# Substitutions in a minibinder against a nuclear transport factor 2 family protein

The target is a nuclear transport factor 2 family protein from Chelativorans xinjiangense.

Target sequence: MSELGLEQLEQWLAGYKHSWEKQDVDAFVSLYTDDAVYVDRPFSEPVQARDFHRFWTELATRQAQNHIEFEVLGVNGPVGIAHFRANYYRTTTGEHRTGDGIFVLSFDESGRCRVFREWQHWYPVDGKPAR

Starting binder sequence: MSEEERKRLRKALKYLARNVGGDADLRNLIQTYLVIEHEPGLSDEERIERLREIAKELGAEEKVEEFVKQLEEVVRNPEKYEEPER

Predicted complex (target, then binder):
């Protein structure tokens, strides 16, 4: 896709919101190309599309009452940029968590995401020491 | 129910949530109940009532009775809801 439209980005983000809030793993996987990669933070190992169903199924088991809102920041060629604010409860501890972050998304000609990149901060912090 | 029994229940419910397939509303209710299970001082009846209130907000209220049946089954037969060896 040489030019991503604002409406196309908004439609894709609405699909993400639906899939995450409903924990609809099949809907989540459908947002991406068959060769997509998912990078949830700098320095983490990319998740390959063949693993998306397993990845999101596992993620869904740890989260409940998911909510996310987006603010589109822009589009540039095949790339879309959005800010998100989100919250959920962690099923293993009952802890309420609030997240704030950025998606940088590259799309193909079909309007599916091929590269998903995310920068995210969550409160409370997981208690892991600084590196 | 003892704390050990509650831990076993939560493990079994986590297993069930992983294996519900395409029923997203049922998965969401199971996972919400896991959150409720961590709140101290609730009776089992209060946990179900709390879940019903949240399910209404989530648009999943019609699945609550199915969840209650699943919960009763898990409580009676927790050994059926264990992760297989890998």
């Amino acid at each position: 896709m040489s030019e991503l439209g604002l409406e196309q980005l908004e439609q894709w983000l609405a699909g993400y919101k639906h899939s995450w809030e409903k924990q609809d793993v099949d809907a989540f996987v459908s947002l991406y190309t068959d060769d997509a990669v998912y990078v949830d933070r700098p320095f983490s190992e990319p998740v390959q599309a063949r693993d998306f169903h397993r990845f999101w199924t596992e993620l869904a088991t740890r989260q409940a009452q998911n909510h996310i809102e987006f603010e589109v920041l822009g589009v540039n060629g095949p790339v879309g940029i959005a800010h998100f604010r989100a919250n959920y409860y962690r099923t293993t501890t009952g802890e309420h968590r609030t997240g704030d972050g950025i998606f940088v998304l590259s799309f193909d000609e079909s309007g599916r995401c091929r590269v998903f990149r995310e920068w995210q901060h969550w409160y409370p912090v997981d208690g892991k020491p600084a590196r | 129910m003892s704390e050990e029994e509650r831990k076993r229940l939560r493990k079994a419910l986590k297993y069930l949530a992983r294996n519900v397939g395409g029923d997203a509303d049922l998965r969401n209710l199971i996972q919400t109940y896991l959150v409720i299970e961590h709140e101290p001082g609730l009776s089992d009846e209060e946990r179900i009532e709390r879940l019903r209130e949240i399910a209404k907000e989530l648009g999943a209220e019609e699945k609550v009775e199915e969840f209650v049946k699943q919960l009763e089954e898990v409580v009676r037969n927790p050994e059926k809801y264990e992760e297989p060896e890998r």

All structures and outcomes here are computed predictions, and none has been tested by experiment.

## N28Y

The binder's Asn28, on helix 2, only grazes the target's Glu21, Gln23 and Gln65. What does tyrosine do here?

Computed binding drops sharply from the start, and no reliable complex emerges. The rigid ring may be too bulky for this spot.

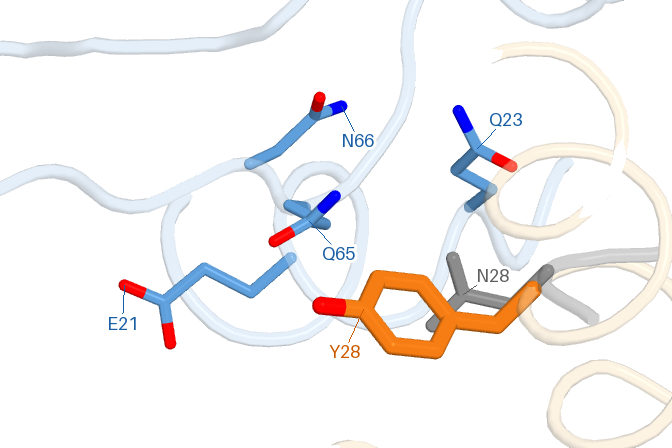
N28Y, with the old side chain in gray, the new one in orange, and target residues Glu21, Gln23, Gln65 and Asn66 in blue. Dashes in these pictures mark polar contacts in a single prediction; the text counts only contacts that most of the models share.

## Q31D + I54Y

Binder Gln31 hydrogen-bonds to the target's Gln23 and the backbone of Ala60, Thr61 and Gln63, and rests against Thr61 and Thr91. Binder Ile54, on helix 3, touches target Gln65. How do aspartate and tyrosine compare?

The pair is predicted to bind far worse than the start, with no dependable placement. A carboxylate facing backbone carbonyls could be costly, but either substitution may be responsible.

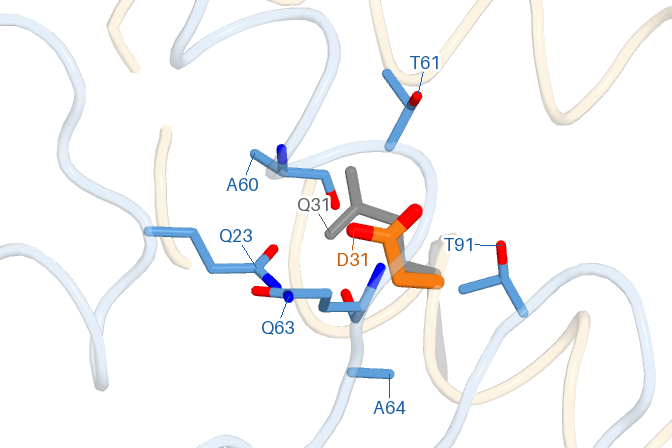
Q31D, laid onto the earlier design's pose, near target Gln23, Ala60, Thr61 and Gln63.

## N28Q

Binder Asn28 sits at the edge of target Glu21, Gln23 and Gln65. What if its amide reaches one carbon farther?

Computed binding goes up, and this design becomes the running best. Gln28 hydrogen-bonds to the target's Glu21 backbone and to Lys22, which it also lies against, so the extra reach probably helps. Binder Gln31 gains contact with target Ala64 but loses its bonds to Gln23 and the Gln63 backbone.

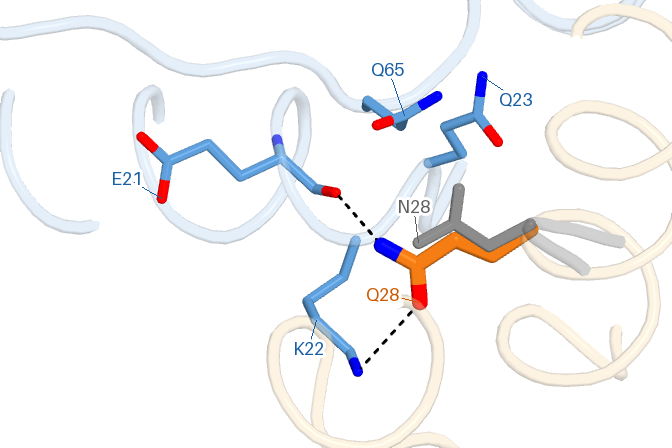
N28Q beside target Glu21, Lys22, Gln23 and Gln65.

## H38R + A60Q

With N28Q carried forward, binder His38 hydrogen-bonds to the target's Thr92 backbone and nestles against Thr92, Thr93 and Gly94. The binder's own Ala60 has no steady target contact. What follows from arginine and glutamine in their places?

The result is a large predicted loss, without a trustworthy pose. Losing histidine's fit against the loop seems the likelier cause, though the substitutions are not tested separately.

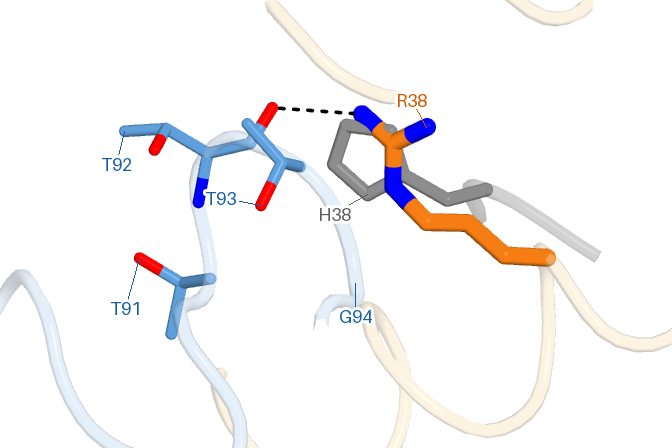
H38R beside target Thr91, Thr92, Thr93 and Gly94.

## V35I

Binder Val35 sits against target Tyr89 and Thr91. How does isoleucine, one carbon larger, fare?

It is expected to hurt badly, and the binder's position becomes uncertain. So strong a response to so small a change suggests there is little spare room.

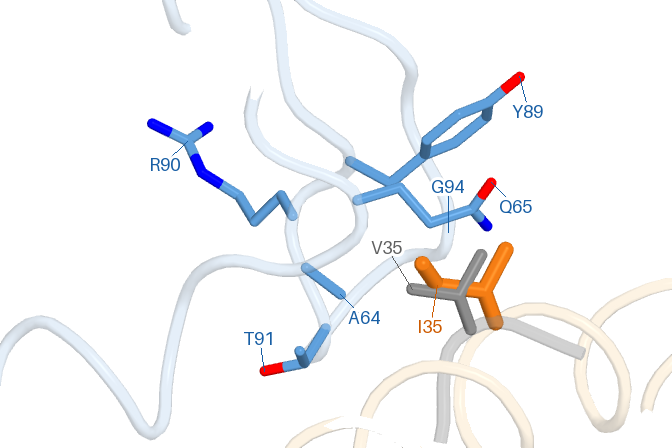
V35I among target Ala64, Gln65, Tyr89 and Thr91.

## R27K

Binder Arg27 hydrogen-bonds to the backbone of target Gln23. What happens when lysine carries the positive charge?

The design is predicted to bind worse than the running best. Lys27 only brushes Gln23, binder Ala24 leaves target Asp24, and binder Gln28 loses its bond to target Lys22. Arginine's reach and broad hydrogen-bonding tip probably matter more than charge alone.

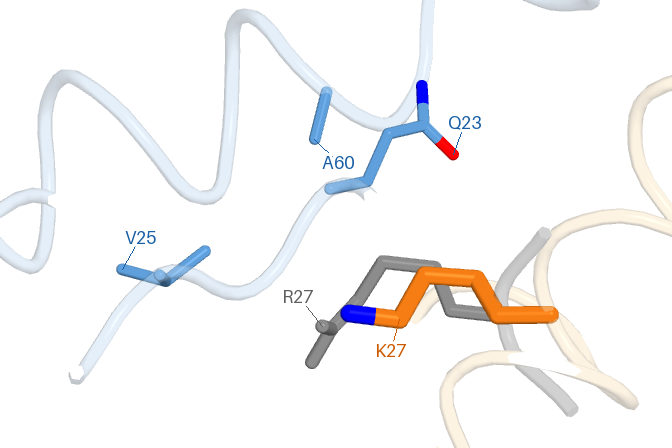
R27K near target Gln23, Val25 and Ala60.

## L34F

Binder Leu34 leans on target Thr91. Does an aromatic ring change anything?

Computed binding goes down. Phe34 still touches Thr91, so the contacts do not explain the loss.

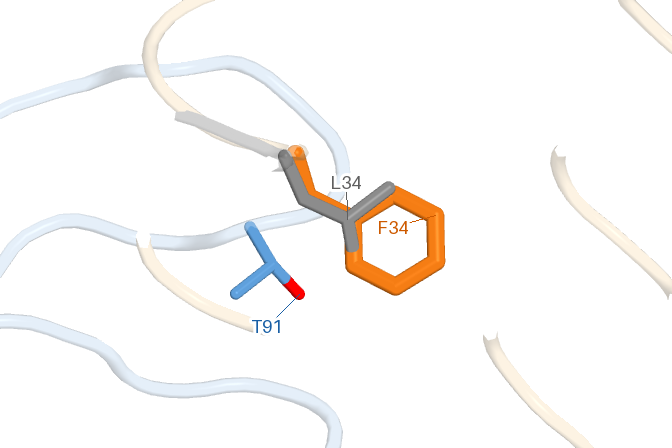
L34F beside target Thr91.

## A24E + H38N

Binder Ala24 touches target Asp24, while binder His38 holds the target loop from Thr92 to Gly94. How do glutamate and asparagine perform in these places?

Together they are expected to hurt greatly, and no clear binding arrangement remains. Glutamate may repel Asp24, and asparagine may cover less of the loop, but their effects cannot be separated.

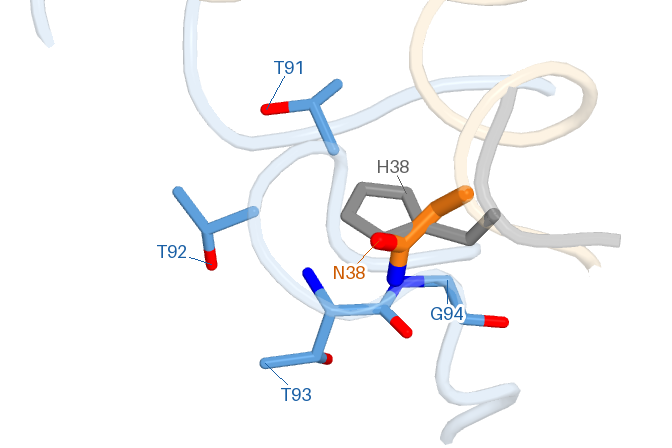
H38N, laid onto the earlier design's pose, with target Thr91 through Gly94.

## Q31Y + V35I

In the running best, Gln31 contacts target Thr61, Ala64 and Thr91, and Val35 contacts target Tyr89 and Thr91. What if both side chains grow?

Computed binding falls steeply, leaving no reliable contacts to inspect. V35I alone already brings a large predicted loss, so this design says little about tyrosine.

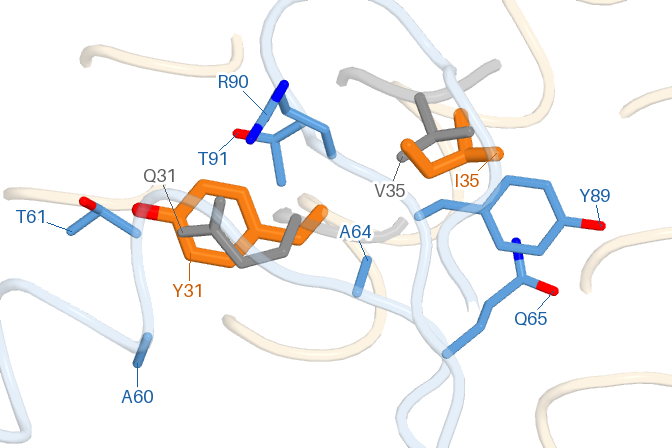
Q31Y + V35I near target Thr61, Ala64, Tyr89 and Thr91.

## Q28K

Binder Gln28 hydrogen-bonds to the target's Glu21 backbone and to Lys22. How does lysine suit these neighbors?

The design is predicted to bind far worse and finds no convincing pose. An amide can both donate and accept hydrogen bonds, whereas lysine's side chain only donates, and its charge may repel Lys22.

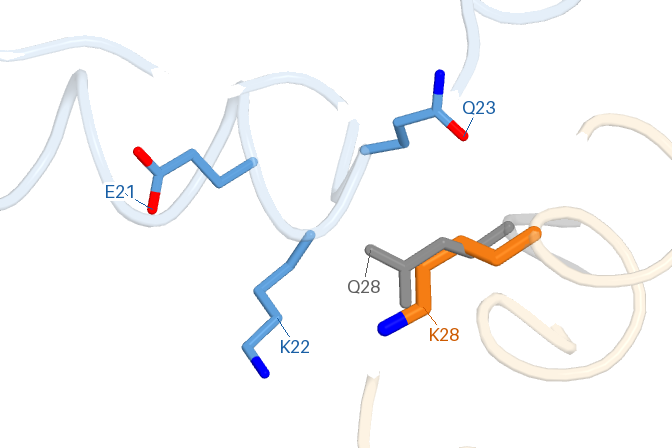
Q28K beside target Glu21, Lys22 and Gln23.

## I54F

Binder Ile54 rests on target Gln65. What comes of offering phenylalanine's flat face instead?

This is a predicted loss. Phe54 keeps the Gln65 contact, but binder Gln28 no longer bonds to target Lys22. The larger ring may nudge the nearby interface out of position.

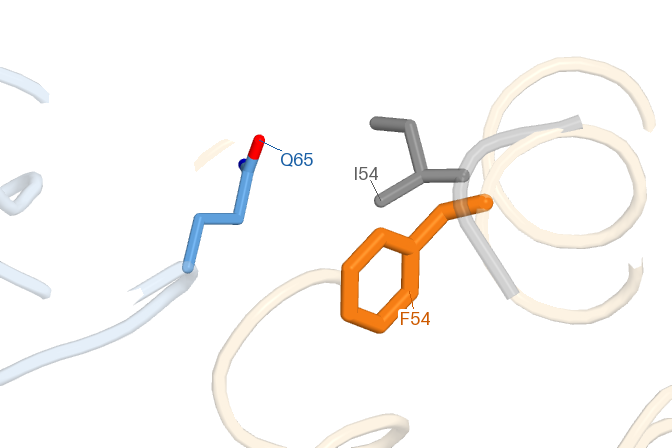
I54F beside target Gln65.

## Q31R + I54V

Binder Gln31 lies against target Thr61, Ala64 and Thr91, and binder Ile54 against target Gln65. What happens with a longer arginine and a shorter valine?

Computed binding declines. Arg31 hydrogen-bonds to target Gln23 and touches Ala60, Thr61 and Thr91, while Val54 still meets Gln65. However, target Asp24 loses contact with binder Ala24, and target Lys22 loses its salt bridge to binder Asp25 and its bond to Gln28. These losses may outweigh the new bond, though neither substitution can be singled out.

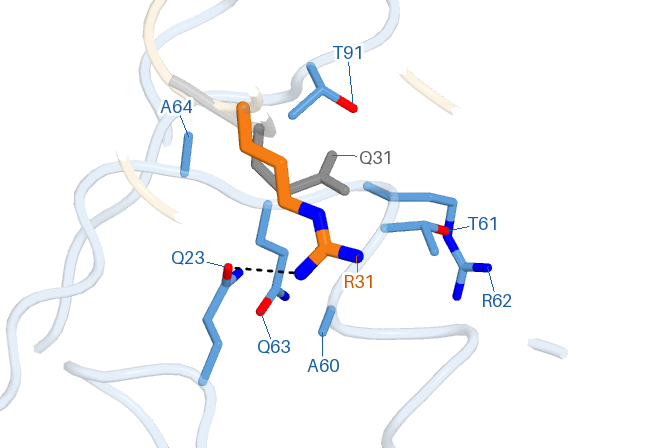
Q31R among target Gln23, Ala60, Thr61 and Thr91.

## H38A

Binder His38 bonds to the target's Thr92 backbone and covers the loop through Gly94. What is the effect of trimming it to alanine?

The predicted loss is large, and the binder has no well-defined placement. This lone substitution suggests that the histidine ring is an anchor, which also fits both earlier designs that replace it.

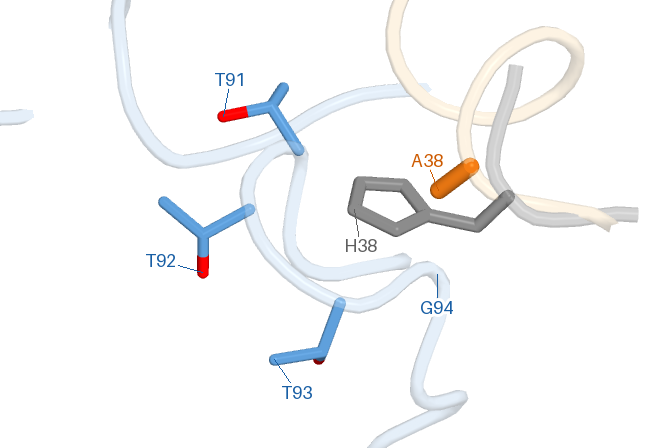
H38A beside target Thr91 through Gly94.

## V35Y

Binder Val35 meets target Tyr89 and Thr91. How does a tyrosine fare next to the target's own?

It is expected to hurt severely, and no credible complex forms. As with isoleucine, crowding is a plausible cause.

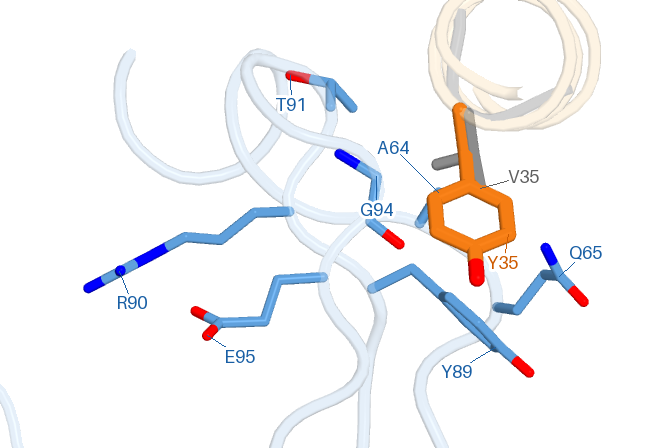
V35Y, laid onto the earlier design's pose, near target Ala64, Gln65, Tyr89 and Thr91.

## T32V

Binder Thr32 lies against target Gln65. Valine has nearly the same shape, with a methyl in place of the hydroxyl. Does the exchange matter?

Computed binding goes far down, and the pose becomes unreliable. The hydroxyl may suit these polar surroundings, but Thr32 shows no hydrogen bond to the target, so the contacts leave the size of the loss unexplained.

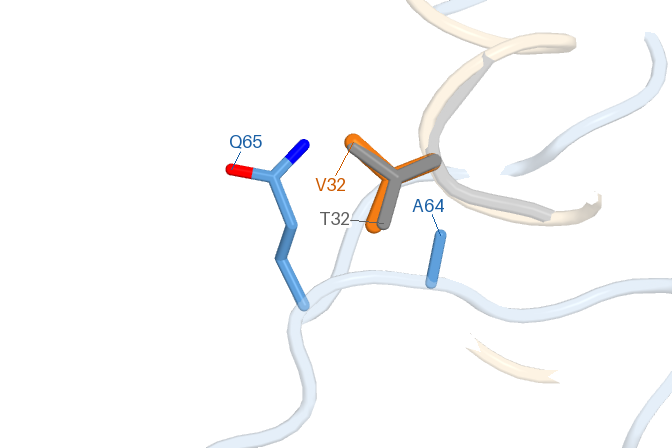
T32V, laid onto the earlier design's pose, beside target Ala64 and Gln65.

## L58R

Binder Leu58, on helix 3, hydrogen-bonds to target Lys22 through its own backbone. What does an arginine side chain do here?

The design is predicted to bind better and becomes the running best, carrying N28Q + L58R. Arg58 keeps the backbone bond, adds hydrogen bonds to the target backbone at Glu21 and Asn66, and lies along Gln65. These additions apparently outweigh the loss of binder Asp25's salt bridge to Lys22 and binder Gln28's bonds to Glu21 and Lys22.

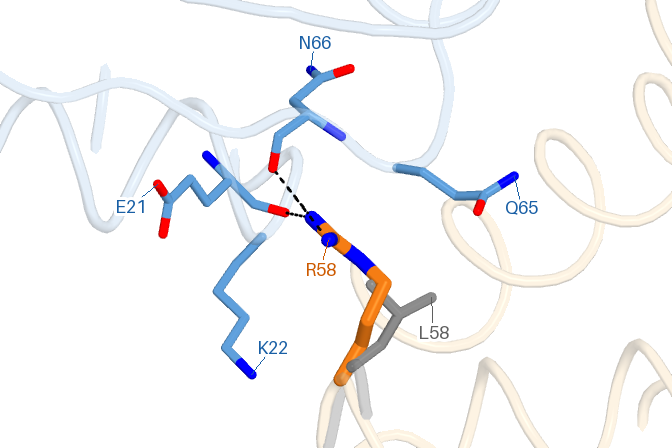
L58R among target Glu21, Lys22, Gln65 and Asn66.

## V35G

Binder Val35 still rests on target Tyr89 and Thr91. What if its side chain is removed altogether?

A large predicted loss follows, with no settled binding position. Glycine probably leaves a gap at the interface, and its flexibility may also weaken helix 2.

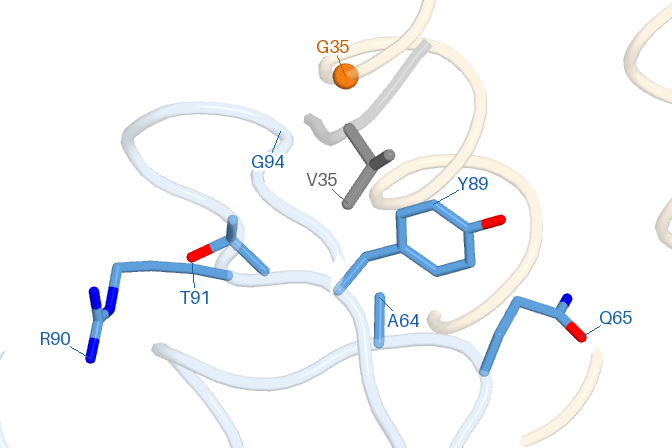
V35G near target Ala64, Gln65, Tyr89 and Thr91.

## V35Q + G59P

Binder Val35 contacts target Tyr89 and Thr91, while Gly59, in a binder loop, just skims target Lys22. How do glutamine and proline compare?

This design is predicted to bind much worse and cannot be placed reliably. A longer, polar side chain may not fit valine's niche, and proline could distort the backbone next to binder Arg58. Either might be enough.

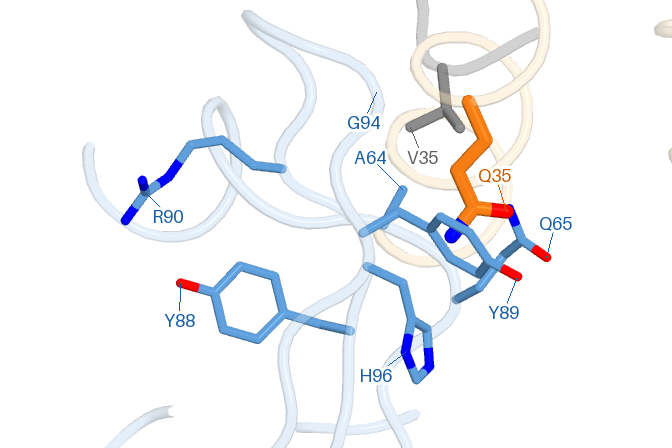
V35Q, laid onto the earlier design's pose, near target Ala64, Gln65, Tyr89 and Arg90.

## R18L + Q31N

Binder Arg18, on helix 1, forms a salt bridge with target Glu58 and touches Thr61. Binder Gln31 bonds to the target's Ala60 backbone and contacts Thr61, Ala64 and Thr91. What results from a nonpolar leucine and a shorter amide?

The predicted gain is large, making this the running best. Leu18 gives up the salt bridge and settles against Glu58 and Thr61. Asn31 retains glutamine's contacts and adds a hydrogen bond to target Gln23, while binder Lys14 now reaches target Thr61. The shorter side chains may let both helices sit more snugly, but the credit belongs to the pair.

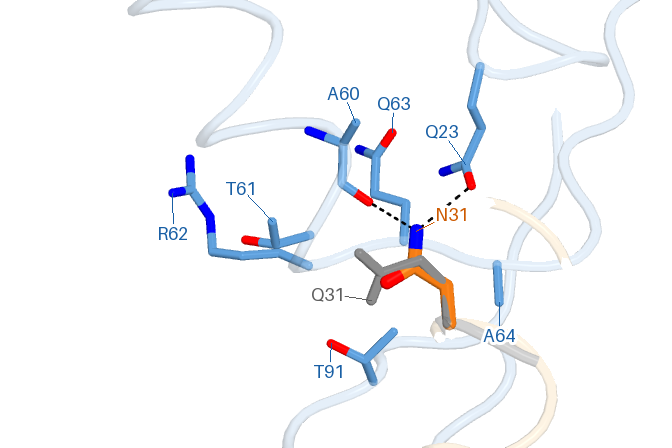
Q31N among target Gln23, Ala60, Thr61, Ala64 and Thr91.

## R18L + N28Q + Q31N + L58R

The best design overall carries these four substitutions. It is predicted to bind far better than the start, and its interface is modelled with confidence.

Final binder sequence: MSEEERKRLRKALKYLALNVGGDADLRQLINTYLVIEHEPGLSDEERIERLREIAKERGAEEKVEEFVKQLEEVVRNPEKYEEPER

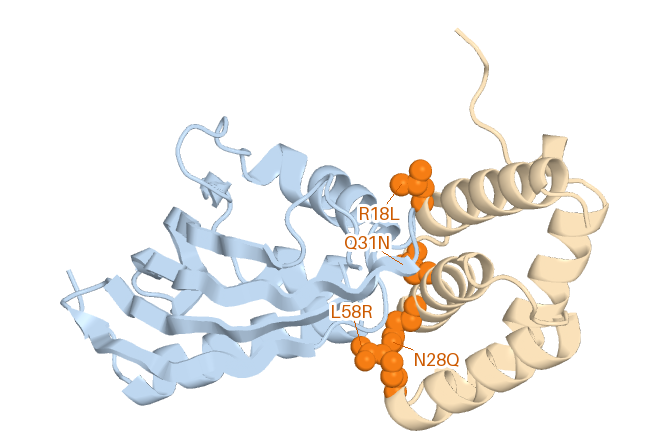
The final complex, with the target in pale blue, the binder in pale orange and the side chains that differ from the start as orange spheres.

## What this target wants from a binder

The predictions favor an interface centered on the binder's helix 2. They prefer valine at 35 against target Tyr89 and Thr91, histidine at 38 along the target loop from Thr91 to Gly94, threonine at 32 beside target Gln65, and leucine at 34 on target Thr91. Isoleucine at 54 meets Gln65 from helix 3.

They also favor polar side chains that reach the target's exposed backbone: arginine at binder position 27 for Gln23, and arginine at 58 for Glu21 and Asn66. Glutamine is the preferred residue among those tried at 28, although in the final design it simply rests against target Lys22 and Gln23. Leucine at 18 and asparagine at 31 are favored together, facing the target helix around Thr61.

The predictions argue against growing or removing the side chain of binder Val35, replacing His38, or exchanging Thr32 for valine. They likewise disfavor lysine at 27 or 28 and the aromatic rings tried at 28, 34 and 54. On this surface, a similar size or the same charge is no guarantee of similar computed binding.